# Fitting a minibinder to a Cupriavidus transglycosylase domain

The site on this target, a transglycosylase SLT domain-containing protein from Cupriavidus, posed a problem of mixed chemistry. Its largely helical surface displayed aromatic and aliphatic side chains among aspartates and arginines, so a binder had to cover the hydrophobic groups without stranding the charges away from water or a partner. All structures and binding effects described here were predicted rather than measured, and may be mistaken.

Target sequence: MRVRLGKLLGAAAIAGMGSVASASDDAELAQCFAATEIEYQVPSCILRGIHQVESSGSKSTTMVSRPNRNGSRDYGIMQLNDFWIRVFQRNFGITAQQIVQDRCLAIRGAGYVLRYEINRARDFWTGVARYHNPDPVIGYGYVLRVADAARRFGCQIK

Starting binder, 65 residues: EKTIQELFQEFAKEQGLSFELSKEFFKLLLSSPDGEYSKEKRKKLEKVFKEFFKWLEKNGYFFKV

This is the structural model for those sequences.
């Protein structure tokens, strides 16, 4: 405990903070959502809604889905599909492992995908739908769930 | 605050949507559909969905995008 206490006292003086370490995770992710909003011009409340729907707001650094019907998997707290992982690998050198382990990178990746889909659809909500599924019924059902989750993150005005 | 379900009920009443179409919309709020929808039903649901979100923005229930 002596050596560990020395390190923990340094970290506990800052982290006196053991419960602040948990709050620090929340603050860290909130900053990632806010930064991603600026970078990709997508509302952070929608990204946070997607986070809630995709992983129940998970802070995991190990999340990988079971195989989808087509054999692909979804990676990290934003559940980015193998298709996008291949795009990230090819264009940016970003790996599935990085997306899974680096939660902020996962959030930035989701921002990239969401902006891409909005631009491709030339419609905001269709872009959100296509983040999940190109089938319009499945995709728009998803948007209803995302919008419902996003209410508590500032998307709802009234 | 009103839920998305309550807001859809207001929208549906204002727009005169049929009971059957409204019922189908509520199923989508609860879960992803298990079966496939006909092409015609999919187009109807897609149109209602897009109109609903435009209505939400117009009435200030959601931020303007």
């Amino acid at each position: 405990m002596r050596v560990r206490l020395g390190k923990l006292l340094g970290a506990a003086a800052i982290a006196g903070m053991g419960s602040v370490a948990s709050a620090s995770d929340d603050a860290e992710l909130a900053q990632c959502f806010a930064a991603t909003e600026i970078e990709y011009q997508v509302p952070s409340c929608i990204l946070r809604g997607i986070h809630q729907v995709e992983s129940s707001g998970s802070k995991s650094t190990t999340m990988v889905s079971r195989p989808n019907r087509n054999g692909s998997r979804d990676y990290g707290i934003m559940q980015l599909n193998d298709f996008w992982i291949r795009v990230f690998q090819r264009n940016f050198g970003i790996t599935a492992q990085q997306i899974v382990q680096d939660r902020c990178l996962a959030i930035r990746g989701a921002g990239y995908v969401l902006r891409y889909e909005i631009n491709r659809a030339r419609d905001f909500w269709t872009g959100v739908a296509r983040y999940h599924n190109p089938d319009p019924v499945i995709g728009y059902g998803y948007v209803l769930r995302v919008a419902d989750a996003a209410r508590r993150f500032g998307c709802q005005i009234k | 605050e009103k839920t998305i379900q309550e807001l859809f009920q207001e929208f549906a009443k204002e727009q005169g949507l049929s009971f059957e179409l409204s019922k189908e919309f509520f199923k989508l709020l609860l879960s992803s559909p298990d079966g496939e929808y006909s092409k015609e039903k999919r187009k109807k649901l897609e149109k209602v969905f897009k109109e609903f979100f435009k209505w939400l923005e117009k009435n200030g229930y959601f931020f303007k995008v």

In the starting model, the binder's Phe25, Leu29, Phe52 and Phe53 gathered around target Leu144. Binder Leu28, Pro33, Tyr37 and Arg42 surrounded target Val137, and the binder's C-terminal loop reached target Phe124 and Trp125. Each candidate was made from the working design, the best up to that point, and compared with it.

## E46I

The calculation was indifferent to E46I, and the edit was not kept. In the binder's third helix, Glu46 had rested against target Tyr140 and hydrogen bonded to it. Isoleucine, unable to make that bond, touched target Pro136 and Val137 instead, perhaps an even trade.

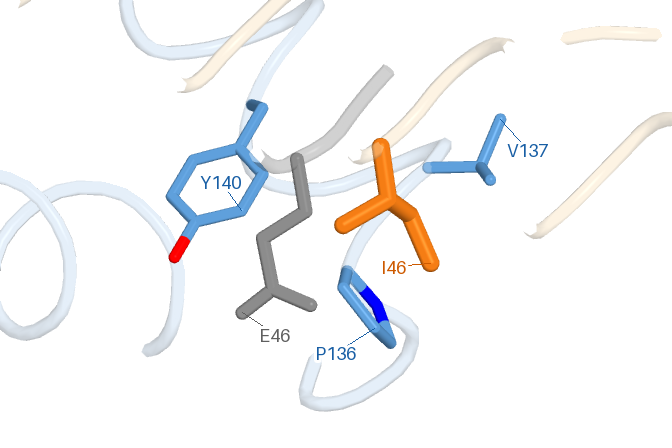
E46I beside target Pro136, Val137 and Tyr140, with the old side chain gray, the new one orange and target residues blue. Throughout, dashed lines are the polar contacts of just the one model drawn; some don't hold up in repeat predictions, and the text doesn't count them.

## P33E/E46D/F49H

P33E/E46D/F49H was expected to leave affinity about unchanged, so the starting design stayed. In the loop after the second helix, Glu33 only grazed target Ile138, whereas proline had covered both it and Val137. In the third helix, Asp46 preserved the hydrogen bond to target Tyr140, and His49 held target Tyr140 and Val143 but let go of Trp125. A new backbone hydrogen bond between binder Leu29 and target Gly141 may have offset the lost packing.

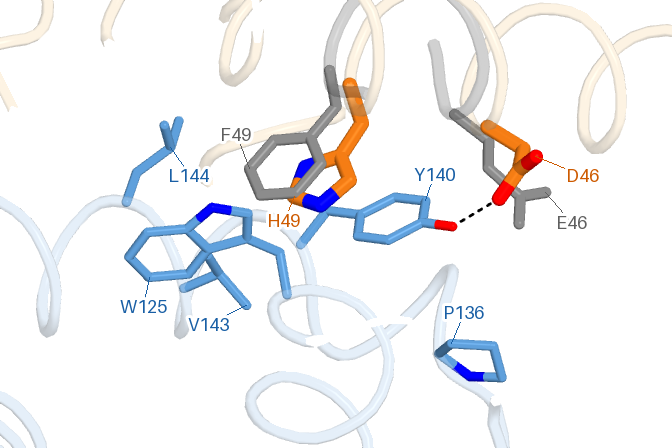
F49H and E46D with target Trp125, Pro136, Tyr140, Val143 and Leu144.

## Y37L

Y37L was disfavored by the calculation and set aside. Leucine at this loop position still met target Val137, as tyrosine had, but binder Glu46 lost its hold on target Tyr140, and binder Phe49 left target Val143. The larger ring may have helped position the neighboring third helix.

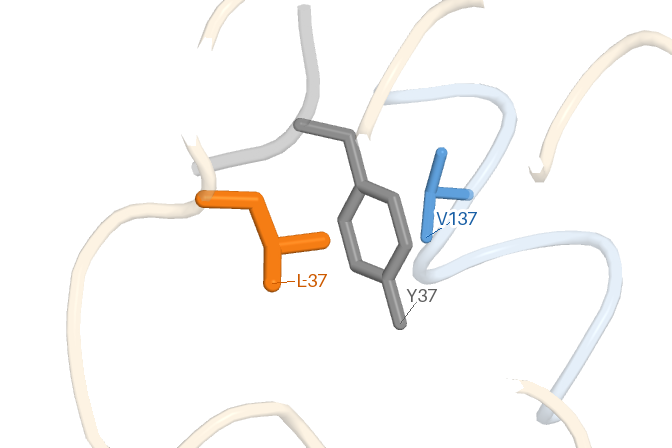
Y37L next to target Val137.

## Y37L/R42V/F49D

The calculation strongly disfavored Y37L/R42V/F49D, which was dropped. No reliable pose emerged, so only the old contacts could be read. Valine could not replace Arg42's salt bridge to target Asp135, and aspartate put a charge where Phe49 had lain against target Trp125, Tyr140 and Val143. Either could have added to the cost of losing Tyr37.

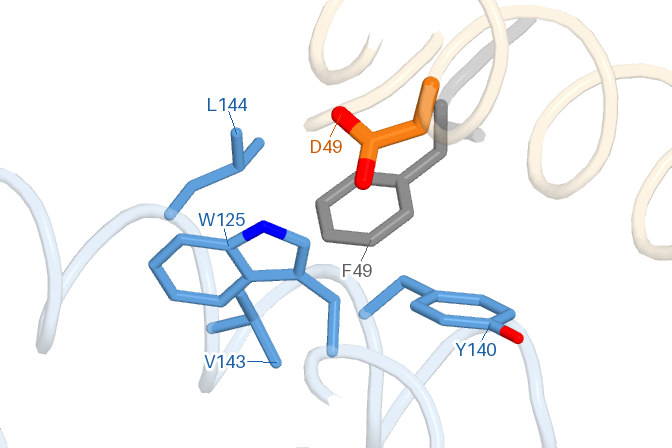
F49D, with the variant laid onto the earlier design's pose, among target Trp125, Tyr140, Val143 and Leu144.

## L30R

L30R was expected to enhance affinity greatly, and this candidate became the working design. Leu30, in the second helix, had made no lasting contact with the target, and arginine merely brushed target Arg145. The gains lay elsewhere: the backbone of binder Ser31 hydrogen bonded to target Arg145, binder Leu45 reached target Val137, and binder Tyr61 paired its backbone with that of target Ile157. Binder Glu46 gave up its hydrogen bond to target Tyr140. Arginine may have suited an exposed position better and let nearby segments settle, but its own contacts did not explain so large an effect.

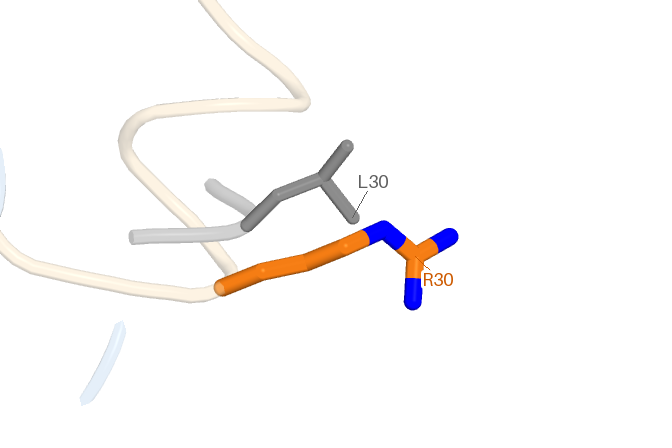
L30R, with no target residue close enough to be drawn.

## L28I/P33A/L45I

L28I/P33A/L45I was expected to reduce affinity and was not carried forward. Both isoleucines, in the second and third helices, kept the leucines' contact with target Val137, but Ala33 lost the proline's contact with target Ile138. A looser loop or the poorer helix-forming tendency of isoleucine could have been responsible.

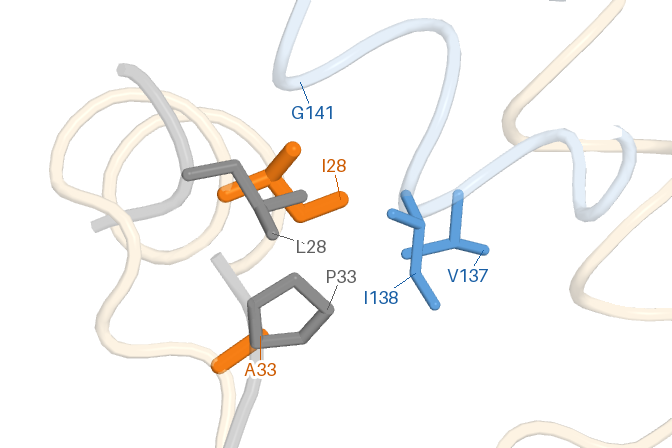
L28I and P33A near target Val137, Ile138 and Gly141.

## I4Q/E46I/F49Y

A large reduction in affinity was expected from I4Q/E46I/F49Y, and the working design stood. In the first helix, Ile4 had touched target Ala147 and Asp148 and made a backbone hydrogen bond to the latter; glutamine retained only the packing against Asp148. Ile46 exchanged target Tyr140 for Val137. Tyr49 kept the old ring's contacts with target Tyr140 and Leu144 and added a hydrogen bond to the backbone of Val137. Weaker anchoring of the first helix was a plausible cause, though no edit was isolated.

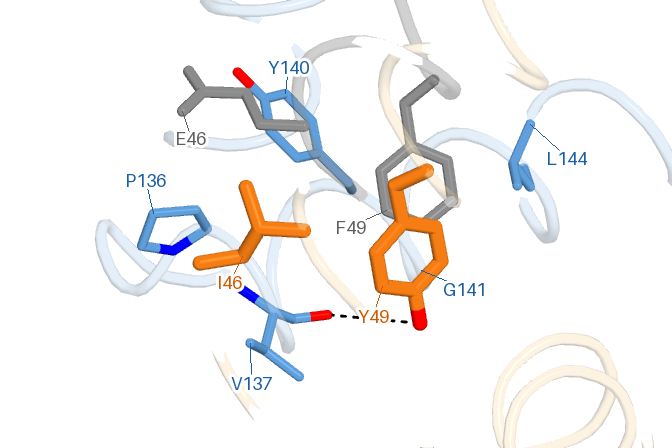
F49Y and E46I with target Pro136, Val137, Tyr140, Gly141 and Leu144.

## E1M/V65Y

E1M/V65Y was favored by the calculation, and both edits joined L30R in the working design. At the N-terminus, Glu1 had only skimmed the target, whereas methionine lay against target Gln156 and Lys158. At the C-terminus, tyrosine extended valine's contact with target Phe124 to Pro43 and Trp125. Broader coverage at one or both ends apparently outweighed a lost backbone hydrogen bond between binder Phe63 and target Cys155.

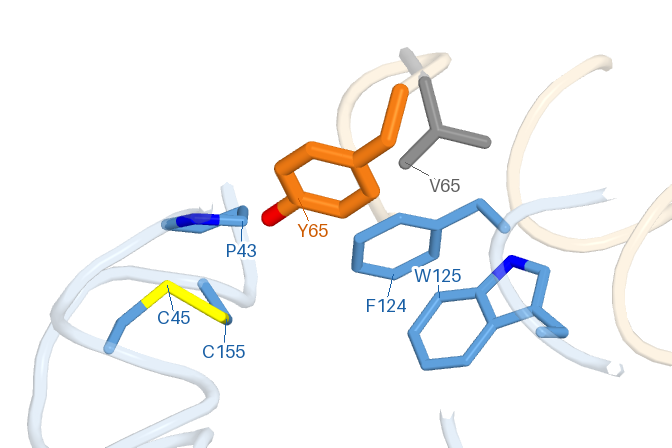
V65Y beside target Pro43, Cys45, Phe124, Trp125 and Cys155.

## I4M/F49Y

I4M/F49Y was strongly disfavored by the calculation and was not adopted. Met4 reproduced isoleucine's contacts with target Ala147 and Asp148, including the backbone hydrogen bond. Tyr49 held only target Tyr140, where phenylalanine had also reached Gly141 and Leu144, and binder Tyr65 slipped off target Trp125. The added hydroxyl may have been hard to accommodate in these surroundings, although methionine could have contributed.

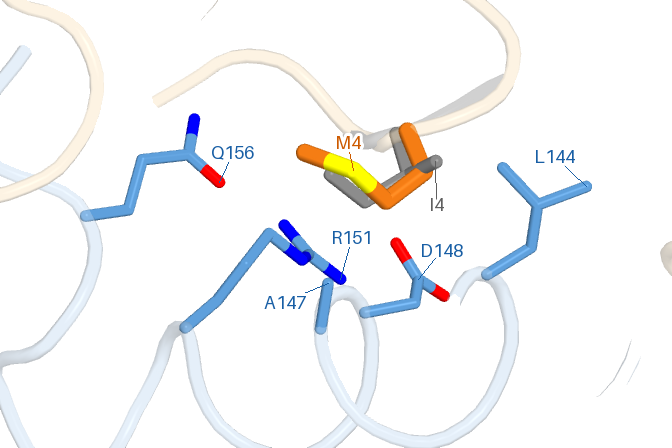
I4M with target Leu144, Ala147, Asp148, Arg151 and Gln156.

## I4M/F49Y/F53R

I4M/F49Y/F53R was expected to enhance affinity, and all three edits entered the working design. Met4 touched target Leu144 in place of Ala147 and kept the backbone bond to Asp148, while Tyr49 lay against target Tyr140 and Leu144. In the third helix, Phe53 had spanned target Trp125, Val143, Leu144 and Ala147; arginine kept only Trp125, whose ring is a natural partner for a flat, cationic group. Binder Ser32 also gained a hydrogen bond to target His132.

Only F53R separated this candidate from the previous one, so it accounted for the reversal in this background. Removing the phenyl ring may have made room for Met4 and Tyr49 around target Leu144. Whether arginine would have helped without them was not tested.

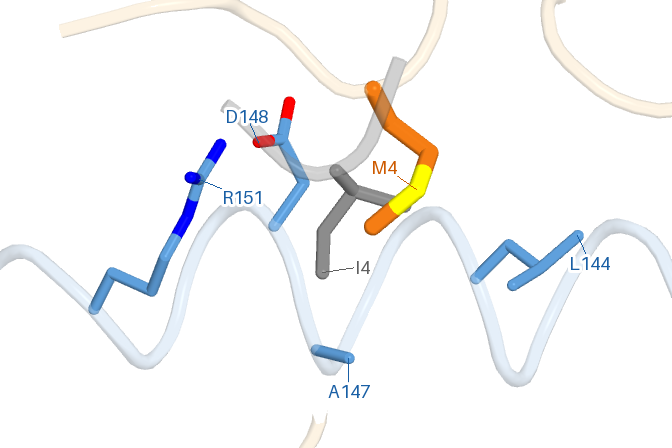
I4M with target Leu144, Ala147, Asp148 and Arg151.

## S31M/F62I

The calculation disfavored S31M/F62I, and neither edit was kept. Met31 spread over target His132, Gly141, Tyr142 and Arg145, but serine's backbone bond to Arg145 disappeared, as did the hydrogen bonds from binder Ser32 to target His132 and Arg145. In the C-terminal loop, Ile62 made only glancing contacts where phenylalanine had covered target Trp125 and Ala147. The added packing seemingly did not repay these losses.

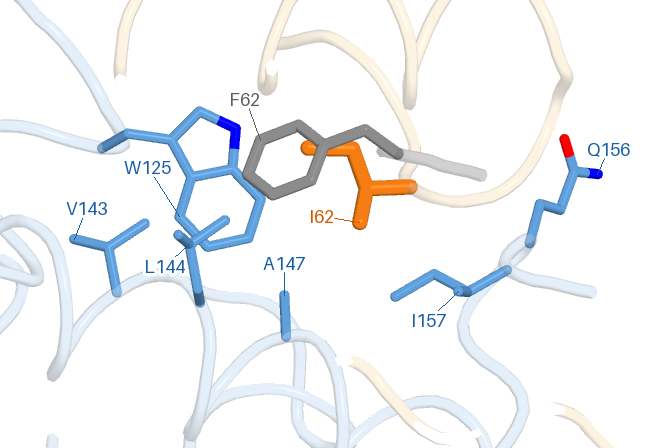
F62I near target Trp125, Ala147, Gln156 and Ile157.

## Q5K/P33E/R42K

Q5K/P33E/R42K was expected to reduce affinity sharply and was discarded. Position 5, in the first helix, had no stable target contact with either side chain. Glu33 lost proline's contact with target Ile138, while Lys42 kept arginine's salt bridge to target Asp135 and its contact with Val137. Binder Ser32 again lost its hydrogen bonds, suggesting a disturbed loop without showing which edit had disturbed it.

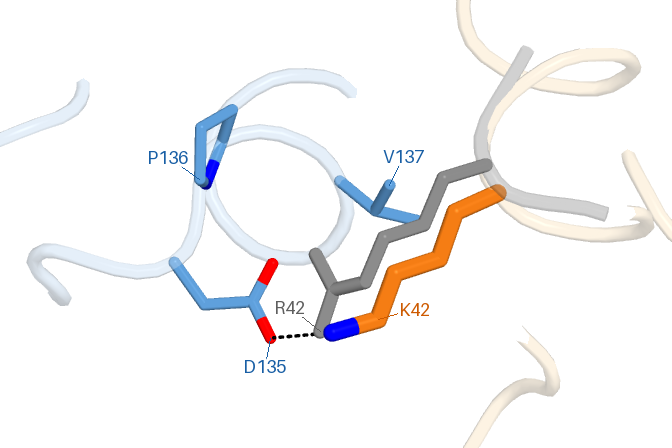
R42K beside target Asp135, Pro136 and Val137.

## M4F

M4F was heavily disfavored by the calculation, so methionine stayed. The ring reached target Leu144, Ala147 and Ile157 but gave up the packing and backbone bond to Asp148. In the second helix, Phe25 came off target Leu144, and Leu28 off target Val137 and Arg145, although binder Arg30 gained a salt bridge to target Asp148. The rigid ring probably shifted the binder where flexible methionine had fitted.

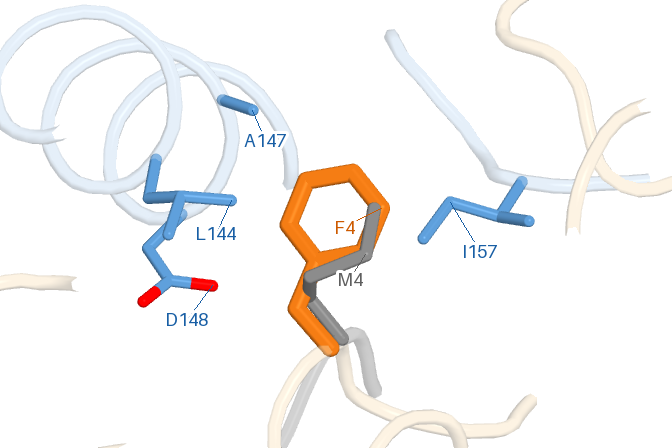
M4F, with the old binder laid onto the new pose, among target Leu144, Ala147, Asp148 and Ile157.

## Y37L/F62T/F63L

For Y37L/F62T/F63L, affinity was expected to fall steeply, and the candidate was set aside. Leu37 still touched target Val137, but Thr62 left target Trp125 and Ala147. Phe63 had nestled among target Trp125, Ala147, Ala150, Arg151, Cys155, Gln156 and Ile157; leucine reached only Trp125 and lost the backbone hydrogen bond to it. Vacating that pocket looked costly, though Y37L had already been disfavored alone.

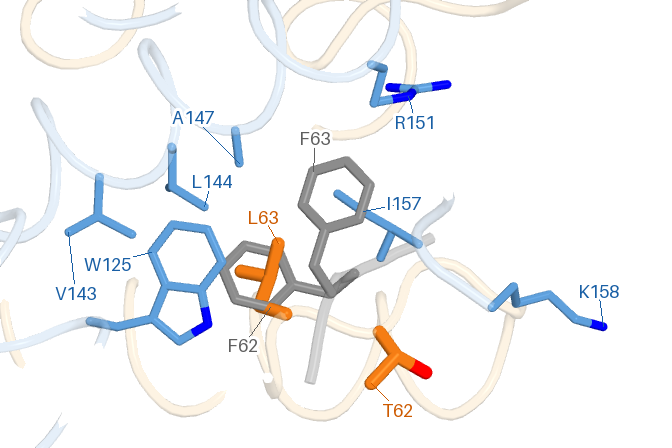
F63L and F62T with target Trp125, Ala147, Arg151, Ile157 and Lys158.

## F62T

F62T alone was neither favored nor disfavored, and the working design kept Phe62. Threonine traded target Trp125 and Ala147 for Gln156, and the surrounding loop rearranged, with binder Phe63 moving toward target Leu144 and binder Tyr65 reaching target Cys155. This tolerance pointed to Y37L, F63L or the combination of edits as the source of the previous candidate's penalty.

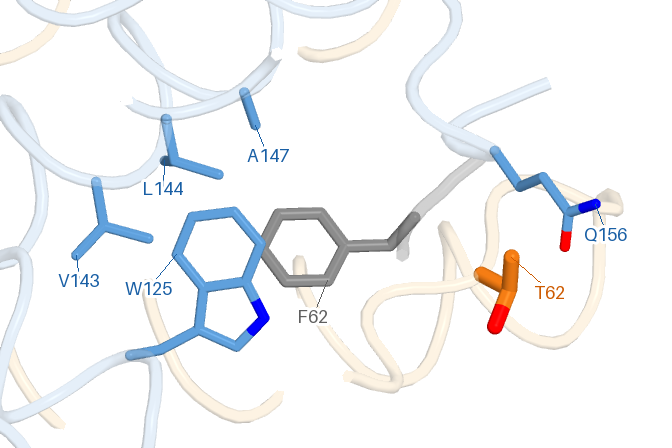
F62T near target Trp125, Ala147 and Gln156.

## R42K

On its own, R42K was strongly disfavored by the calculation, and arginine was retained. Lysine still bridged to target Asp135 and touched Val137, yet the preceding loop loosened: binder Ser31 lost its backbone bond to target Arg145, and binder Ser32 and Asp34 lost their packing against target His132 and Arg69, respectively. Arginine's broader hydrogen-bonding group may have set a geometry that charge alone could not. This edit could therefore have sufficed to explain the result for Q5K/P33E/R42K.

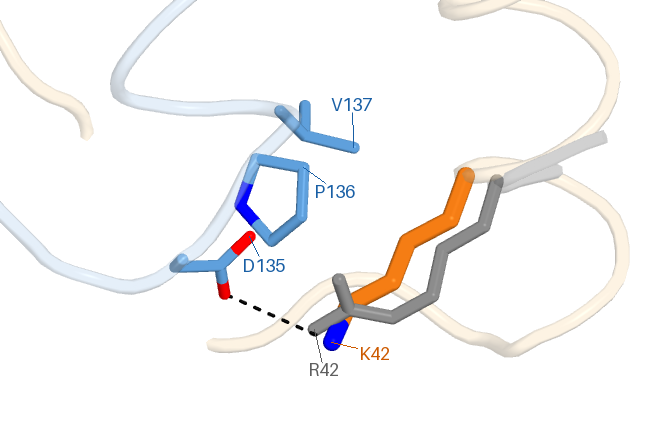
R42K with target Asp135, Pro136 and Val137.

## E46M

E46M was expected to reduce affinity and was not kept. Methionine added target Pro136 and Val137 to glutamate's contact with Tyr140, but binder Ser32 and Asp34 no longer lay against target His132 and Arg69. As with isoleucine earlier, a hydrophobic side chain here brought no predicted benefit, possibly because local gains were paid for elsewhere.

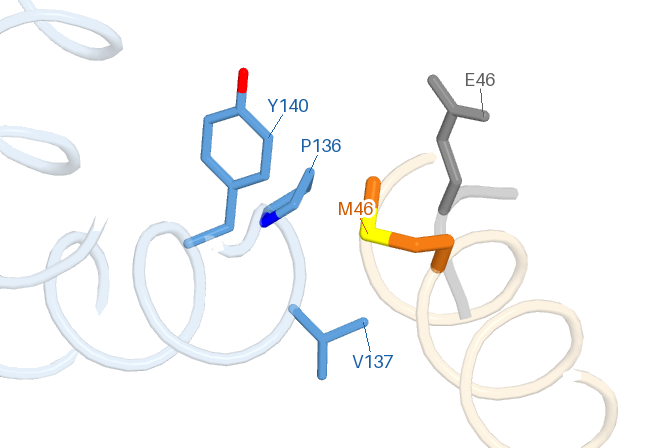
E46M beside target Pro136, Val137 and Tyr140.

## E1M/I4M/L30R/F49Y/F53R/V65Y

The best design overall carried E1M/I4M/L30R/F49Y/F53R/V65Y. The calculation strongly favored it over the starting binder and modelled its interface with confidence.

Final sequence: MKTMQELFQEFAKEQGLSFELSKEFFKLLRSSPDGEYSKEKRKKLEKVYKEFRKWLEKNGYFFKY

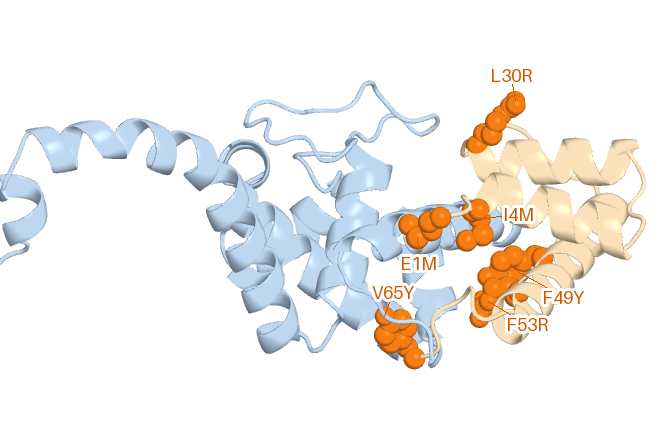
The whole final complex, with the target pale blue, the binder pale orange and side chains that differ from the start as orange spheres.

## What the predictions favored at this site

The predictions favored a hydrophobic center, with binder Met4, Phe25, Leu29, Tyr49 and Phe52 around target Leu144. Position 4 suited isoleucine or, in the appropriate company, methionine, but not phenylalanine. Met4 and Tyr49 were favored only together with Arg53 against target Trp125, so these positions were best treated as a group. In the C-terminal loop, the favored designs placed aromatic rings at 63 and 65, reaching the target's Ala150 pocket and Phe124 patch, while position 62 tolerated threonine.

Around target Asp135 and Val137, the calculation preferred arginine at binder position 42 and tyrosine at 37. It also preferred arginine to leucine at 30, despite little direct contact. In the best design, the binder's Ser31, Ser32, Pro33 and Asp34 formed a loop of compact side chains against target Arg145, His132, Ile138 and Arg69, and losses along that loop recurred in disfavored candidates. The edits to avoid, on these predictions, were lysine at 42, leucine at 37, a rigid ring at 4, methionine at 46 and, less certainly, aspartate at 49 or a smaller side chain at 63. Extra hydrophobic contact was generally not favored when it came at the expense of the loop's hold on the target.